# Amino acid replacements in a minibinder against a histone deacetylase

The target was a histone deacetylase from Flavobacteriaceae.

Target sequence: MENEINEIWYACYGSNIRKERFMCYINGGTPPGALRNFTGCSDKSEPKDSRTITIDHEMYFAMKSPTWNGGGICFLKPEKDPAANTLGRTYLINSSQFIDLVRQELKFEGEIVIDFEELVKQGSYNCMTDGRYGLLLYLGEIDGKPVVSFTSENYLRDEINPPHEAYLTTIIKGLNEIYHLDEAEIIEYFSKKEGIRDLDIKDQLKEILKFSN

Starting binder sequence: QKPIKEMNGDELAQEALDLIALAKRHGNTYAAEEFEARYHRFKNEGMSAKQLARELDKFLNQQTQ

This is the structural model for those sequences.
Amino acid sequence: MENEINEIWYACYGSNIRKERFMCYINGGTPPGALRNFTGCSDKSEPKDSRTITIDHEMYFAMKSPTWNGGGICFLKPEKDPAANTLGRTYLINSSQFIDLVRQELKFEGEIVIDFEELVKQGSYNCMTDGRYGLLLYLGEIDGKPVVSFTSENYLRDEINPPHEAYLTTIIKGLNEIYHLDEAEIIEYFSKKEGIRDLDIKDQLKEILKFSN
Amino acid sequence: QKPIKEMNGDELAQEALDLIALAKRHGNTYAAEEFEARYHRFKNEGMSAKQLARELDKFLNQQTQ
């Protein structure tokens, strides 16, 4: 007999790795630099647990974010890649909180329908066509509960765009909360990512690291 | 704060100016220029209040993870 899916490990790989920023999606409020207030979830419960995850989807930077000074933001390629080593963070939350988080990310006032059983069965679930983050990805299980993230349904190869310093700083602060990476590891990690790998940003990353500790 | 869709033209004009100032305070010249362009079209080029509200919401709803 299958159990009802009531709890989800939400896996993030961008600015939500920083818990302070993620909690704005739960509580509501205005994270630093935001141009708009987050409405938050109906259920304000804190995550029950948080763990690292290595995601087997390649991460890249694309689009122009109003919040991040016109810089590119993180996406996962929709196809699984066993060689990918995207560093992520999971938060154990109620399924209702996950739906509210997706609604906030898509900025959609209509109904967002997520069939979690279909998501687990099929490996992916598109909750909004043409949504920036409308493709849900099933990434496996932790303690018998599904791990789920979201990205664009299409690889945005024509919109590759380097991230702004403020966005990288936020991600690095989040990584420092849970990974404890040294300078060489941070530089190697970001230097391989599409949107960055063709740039010489070693000195910029070193500067970010000085102010992120 | 009143939702943008509920604002009249004077309130929308002020909201656009407040967004410009906010973006500038954060050093976000990209967003400041985008808001300035929309404000200019509203004040000088015949954009309606309904159009301004839609344009501001559309830009602000380009959110990111």

All structures and effects on binding were computed, and none was measured by experiment.

1. The replacement N28L made the design far less likely to bind, by the model. In a binder loop, N28 had hydrogen-bonded to the backbone of target P66 and rested against target N69. Leucine has no side-chain amide to make that bond, a plausible cause of the decline, although the new complex could not be modeled reliably. The starting binder remained the parent sequence.

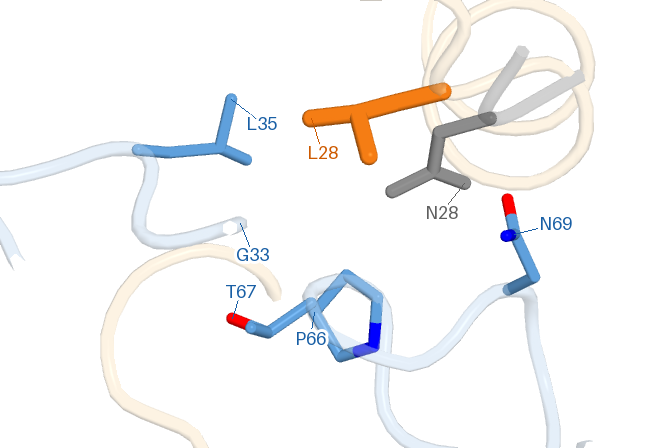
N28L near target G33, L35, P66, T67 and N69, with the old side chain gray, the new one orange and target residues blue. Dashes in these pictures mark polar contacts in a single prediction; a bond that most other predictions lack is treated as absent in the text.

2. With A23Q, in the binder's first helix, binding was predicted to be less likely. Alanine had only grazed target L35, and the variant had no dependable placement on the target. Glutamine may have been too large for the space, but the contacts did not establish this. A23 was retained.

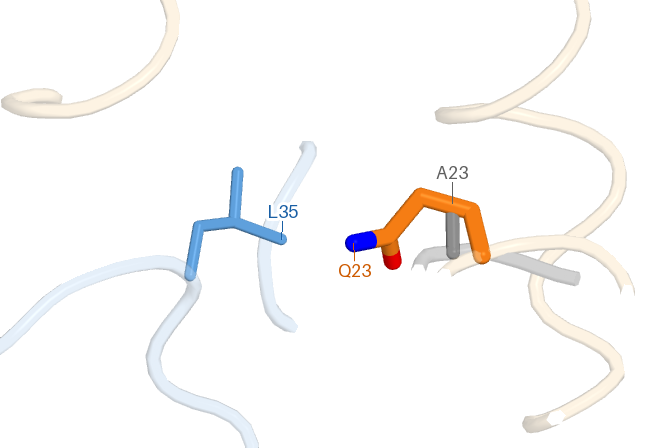
A23Q beside target L35.

3. The model judged L22Y+N61D more likely to bind. In the first helix, binder L22 had touched target L35. Tyrosine kept that contact, lay against target G33 and A34, and hydrogen-bonded to their backbone. In the binder's C-terminal tail, D61 turned a hydrogen bond with target R36 into a salt bridge, while binder N28 gained a bond to the backbone of target T67. Either the hydroxyl or the charge could have helped, and both replacements entered the parent sequence.

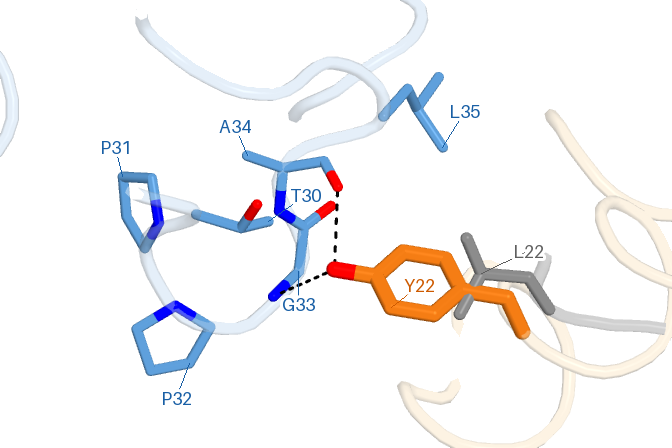
L22Y alongside the target loop from T30 to L35.

4. Q62D+Q63F, both in the tail, raised the predicted likelihood of binding. Binder Q62 had simply leaned on target P66, whereas aspartate added hydrogen bonds to target S65 and T67 and a salt bridge to R132. Binder F63 traded glutamine's side-chain contacts with target R132 and Y133 for R36, Q104, E105 and K107, whose side-chain carbons can cushion a ring. Its backbone bonded to target R132. The two contributions could not be separated, and both replacements were carried forward.

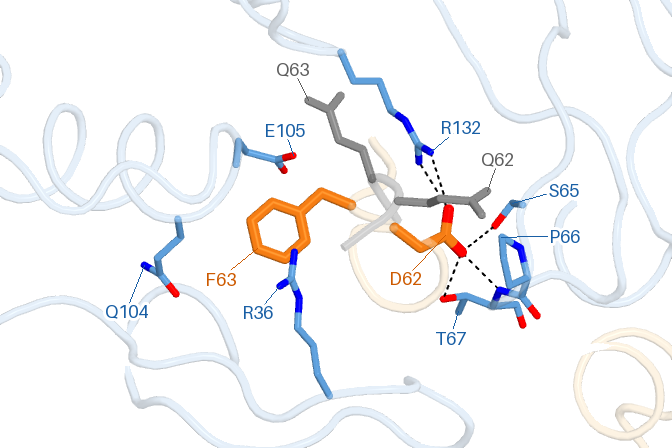
Q62D+Q63F among target R36, S65, P66, T67, Q104, E105 and R132.

5. The design L19R+D57Q was less likely to bind, by the model, and was set aside. In the first helix, R19 reached the backbone of target L35, where leucine had made no lasting contact. In the third helix, however, Q57 gave up aspartate's salt bridge to target K107. Losing that charge pair may have outweighed the new hydrogen bond.

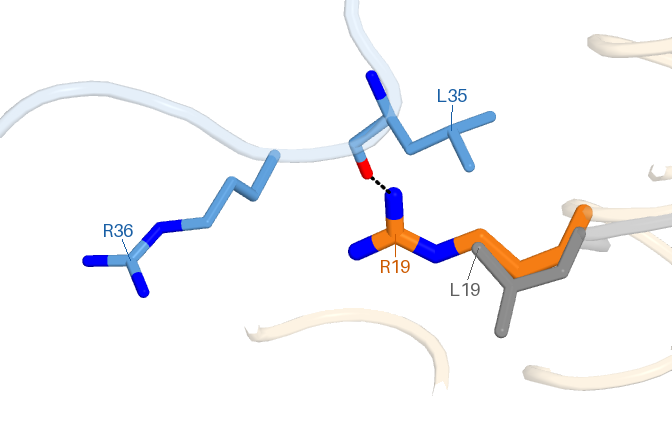
L19R near target L35 and R36.

6. For N28Q+D62Y, the model rated binding far less likely, so the parent sequence stood. No reliable bound arrangement emerged. Binder N28 had bonded to target P66 and N69, and binder D62 to target S65, T67 and R132. A longer amide might misalign the former bonds and a neutral ring might disrupt the latter, but neither effect was isolated.

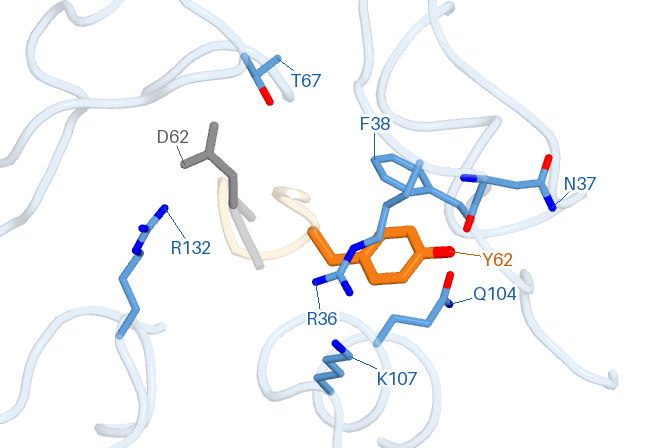
D62Y, laid onto the parent sequence's pose, near target R36, T67, Q104, K107 and R132.

7. L60Y+Q65Y lowered the modeled likelihood of binding and was not kept. In the third helix, Y60 touched target R36 as well as L35. At the binder's terminus, Y65 preserved glutamine's hydrogen bond to target Y10 and added contact with C12 and E105, but lost bonds to Y133 and F150. Binder D62 also lost its salt bridge to target R132, suggesting that the added bulk shifted the tail.

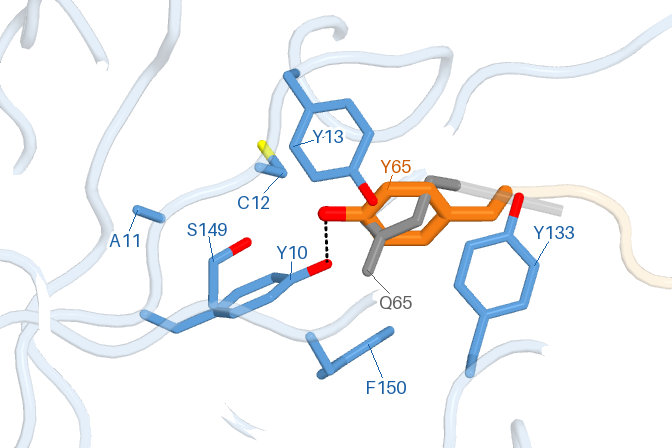
Q65Y among target Y10, C12, Y13, Y133 and F150.

8. On its own, D57P left the design far less likely to bind in the model. The salt bridge from binder D57 to target K107 gave way to a glancing contact. Proline also lacks the backbone NH that a helix uses for hydrogen bonding, so it may have distorted the third helix just ahead of the tail. Aspartate stayed.

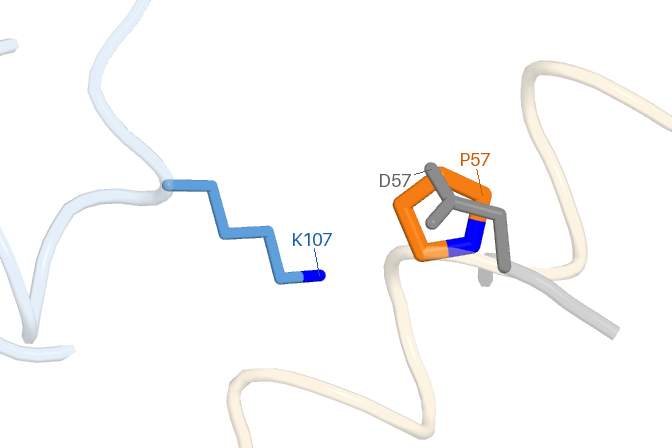
D57P beside target K107.

9. Binding was computed to be far less likely with Y22F+L60Q, and neither replacement was adopted. Binder F22 still met target G33 and L35, but without a hydroxyl it lost the bonds to the G33 and A34 backbone. Binder Q60 touched target R36 instead of the nonpolar L35. Either the missing hydroxyl or the lost hydrophobic contact could have been responsible.

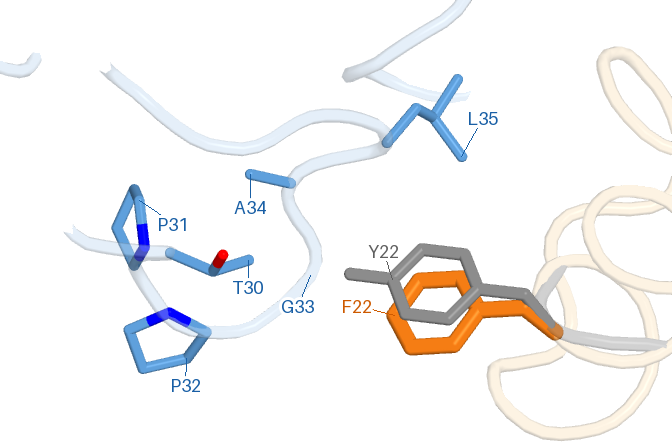
Y22F alongside target T30, P31, P32, G33, A34 and L35.

10. D57R+D62L gave a design that the model found far less likely to bind. Binder R57, now of the same charge as target K107, had no stable partner. Binder L62 still touched target P66 but lost the polar links to S65, T67 and R132. Together these losses suggested that this basic part of the target suited acidic partners. Both aspartates were retained.

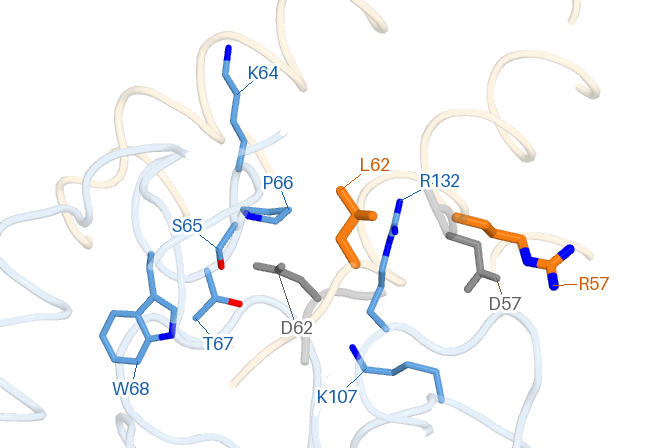
D57R+D62L near target S65, P66, T67, K107 and R132.

11. After L60M, the design was about as likely to bind as the parent sequence, by the model. Methionine preserved the nonpolar contact with target L35 and also reached R36. That target arginine gained a salt bridge with binder D57 but lost contact with binder F63. The exchange brought no clear benefit, so L60 stayed.

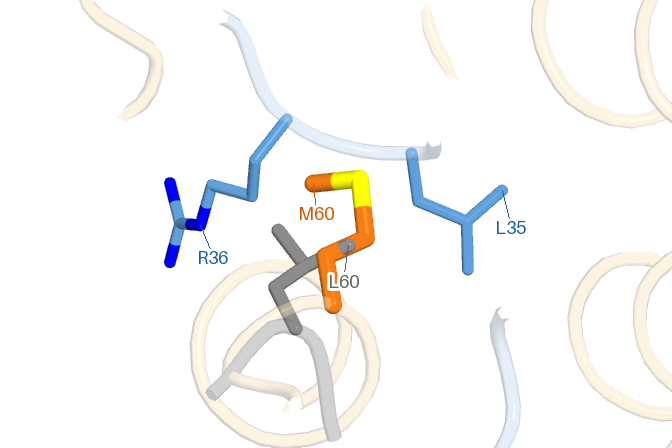
L60M beside target L35 and R36.

12. The pair Y22L+Q65D was predicted to be less likely to bind and was dropped. Binder L22 touched only target L35, forfeiting the bonds to G33 and A34. Binder D65 bonded to target Y10, S15 and N16 but no longer lay against Y13, Y133 and F150, and the tail lost its bonds to target R132. The new polar contacts apparently did not compensate.

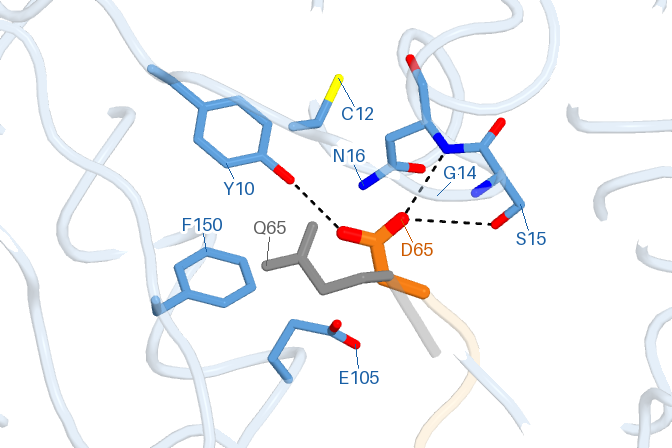
Q65D among target Y10, S15, N16, E105 and F150.

13. By the model, L60I+D61K made binding less likely. Binder I60 kept the contact with target L35 and added R36. Binder K61 lost the salt bridge to target R36 and lay against the similarly positive K107. Charge reversal seemed the likelier cause, although isoleucine was not tested alone. The parent sequence was unchanged.

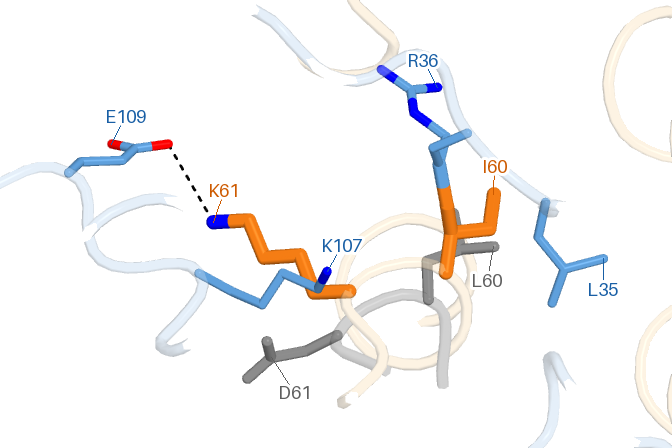
L60I+D61K near target L35, R36, K107 and E109.

14. With Y30N+Q65W, the predicted likelihood of binding fell sharply, and the design was discarded. In the second helix, binder Y30 had covered target P66, N69 and G70, while binder Q65 had nestled among target Y13, Y133 and F150. The variant could not be placed with confidence, so it remained conjecture that asparagine was too small or tryptophan too large.

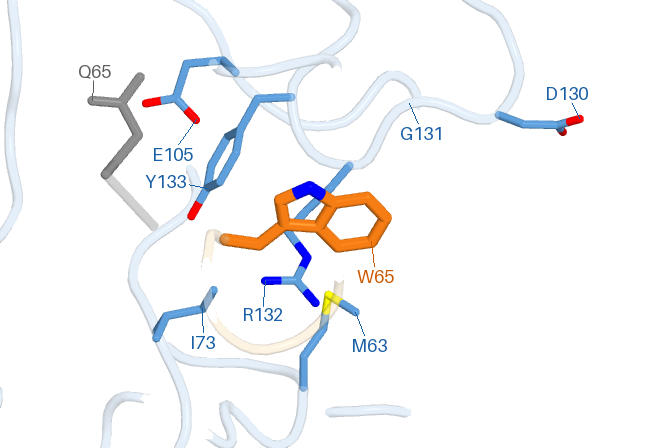
Q65W, laid onto the parent sequence's pose, near target M63, I73, E105, R132 and Y133.

15. F59V, in the third helix, produced a design more likely to bind, by the model. Valine touched target P66 as phenylalanine had, while target L35 gained contact with binder A31 and lost it with binder Y22. The smaller side chain may have let the helices settle differently, but the contacts did not clearly explain the gain. V59 joined the parent sequence.

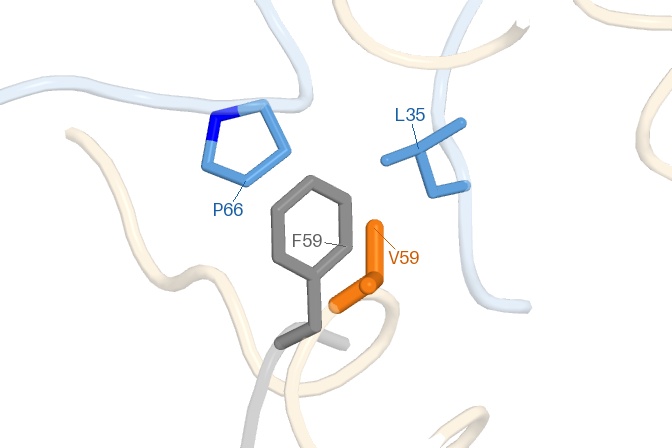
F59V near target L35 and P66.

The best design overall carried L22Y+F59V+N61D+Q62D+Q63F and was predicted to be far more likely to bind than the starting binder, with a confidently modeled interface.

Final sequence: QKPIKEMNGDELAQEALDLIAYAKRHGNTYAAEEFEARYHRFKNEGMSAKQLARELDKVLDDFTQ

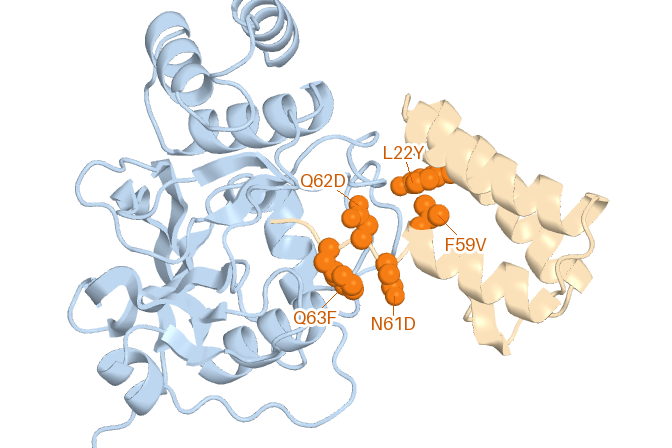
The final complex, with the target pale blue, the binder pale orange and the side chains that differ from the start as orange spheres.

The predictions favored a binder that engaged the target's loops through both polar and nonpolar contacts. Tyrosine at binder position 22 supplied a hydroxyl to the backbone of target G33 and A34, while binder A31, F35 and L60 met target L35, with methionine tolerated at position 60. Along target P66 to G70, the preferred binder residues were a short amide at 28, an aromatic ring at 30 and valine rather than phenylalanine at 59.

In and near the tail, the predictions favored aspartates at binder positions 57, 61 and 62, facing target R36, K107 and R132. Binder F63 lay against target Q104, E105 and K107, binder T64 bonded to target R21 and W68, and binder Q65 placed a neutral amide among the target's aromatic residues. The clearest binder replacements to avoid were leucine at 28, proline at 57 and, less severely, glutamine at 23. On the evidence of paired replacements only, the model also disfavored removing the hydroxyl at 22 or the ring at 30, giving up the negative charge at 61 or 62, and placing an aromatic or acidic side chain at 65.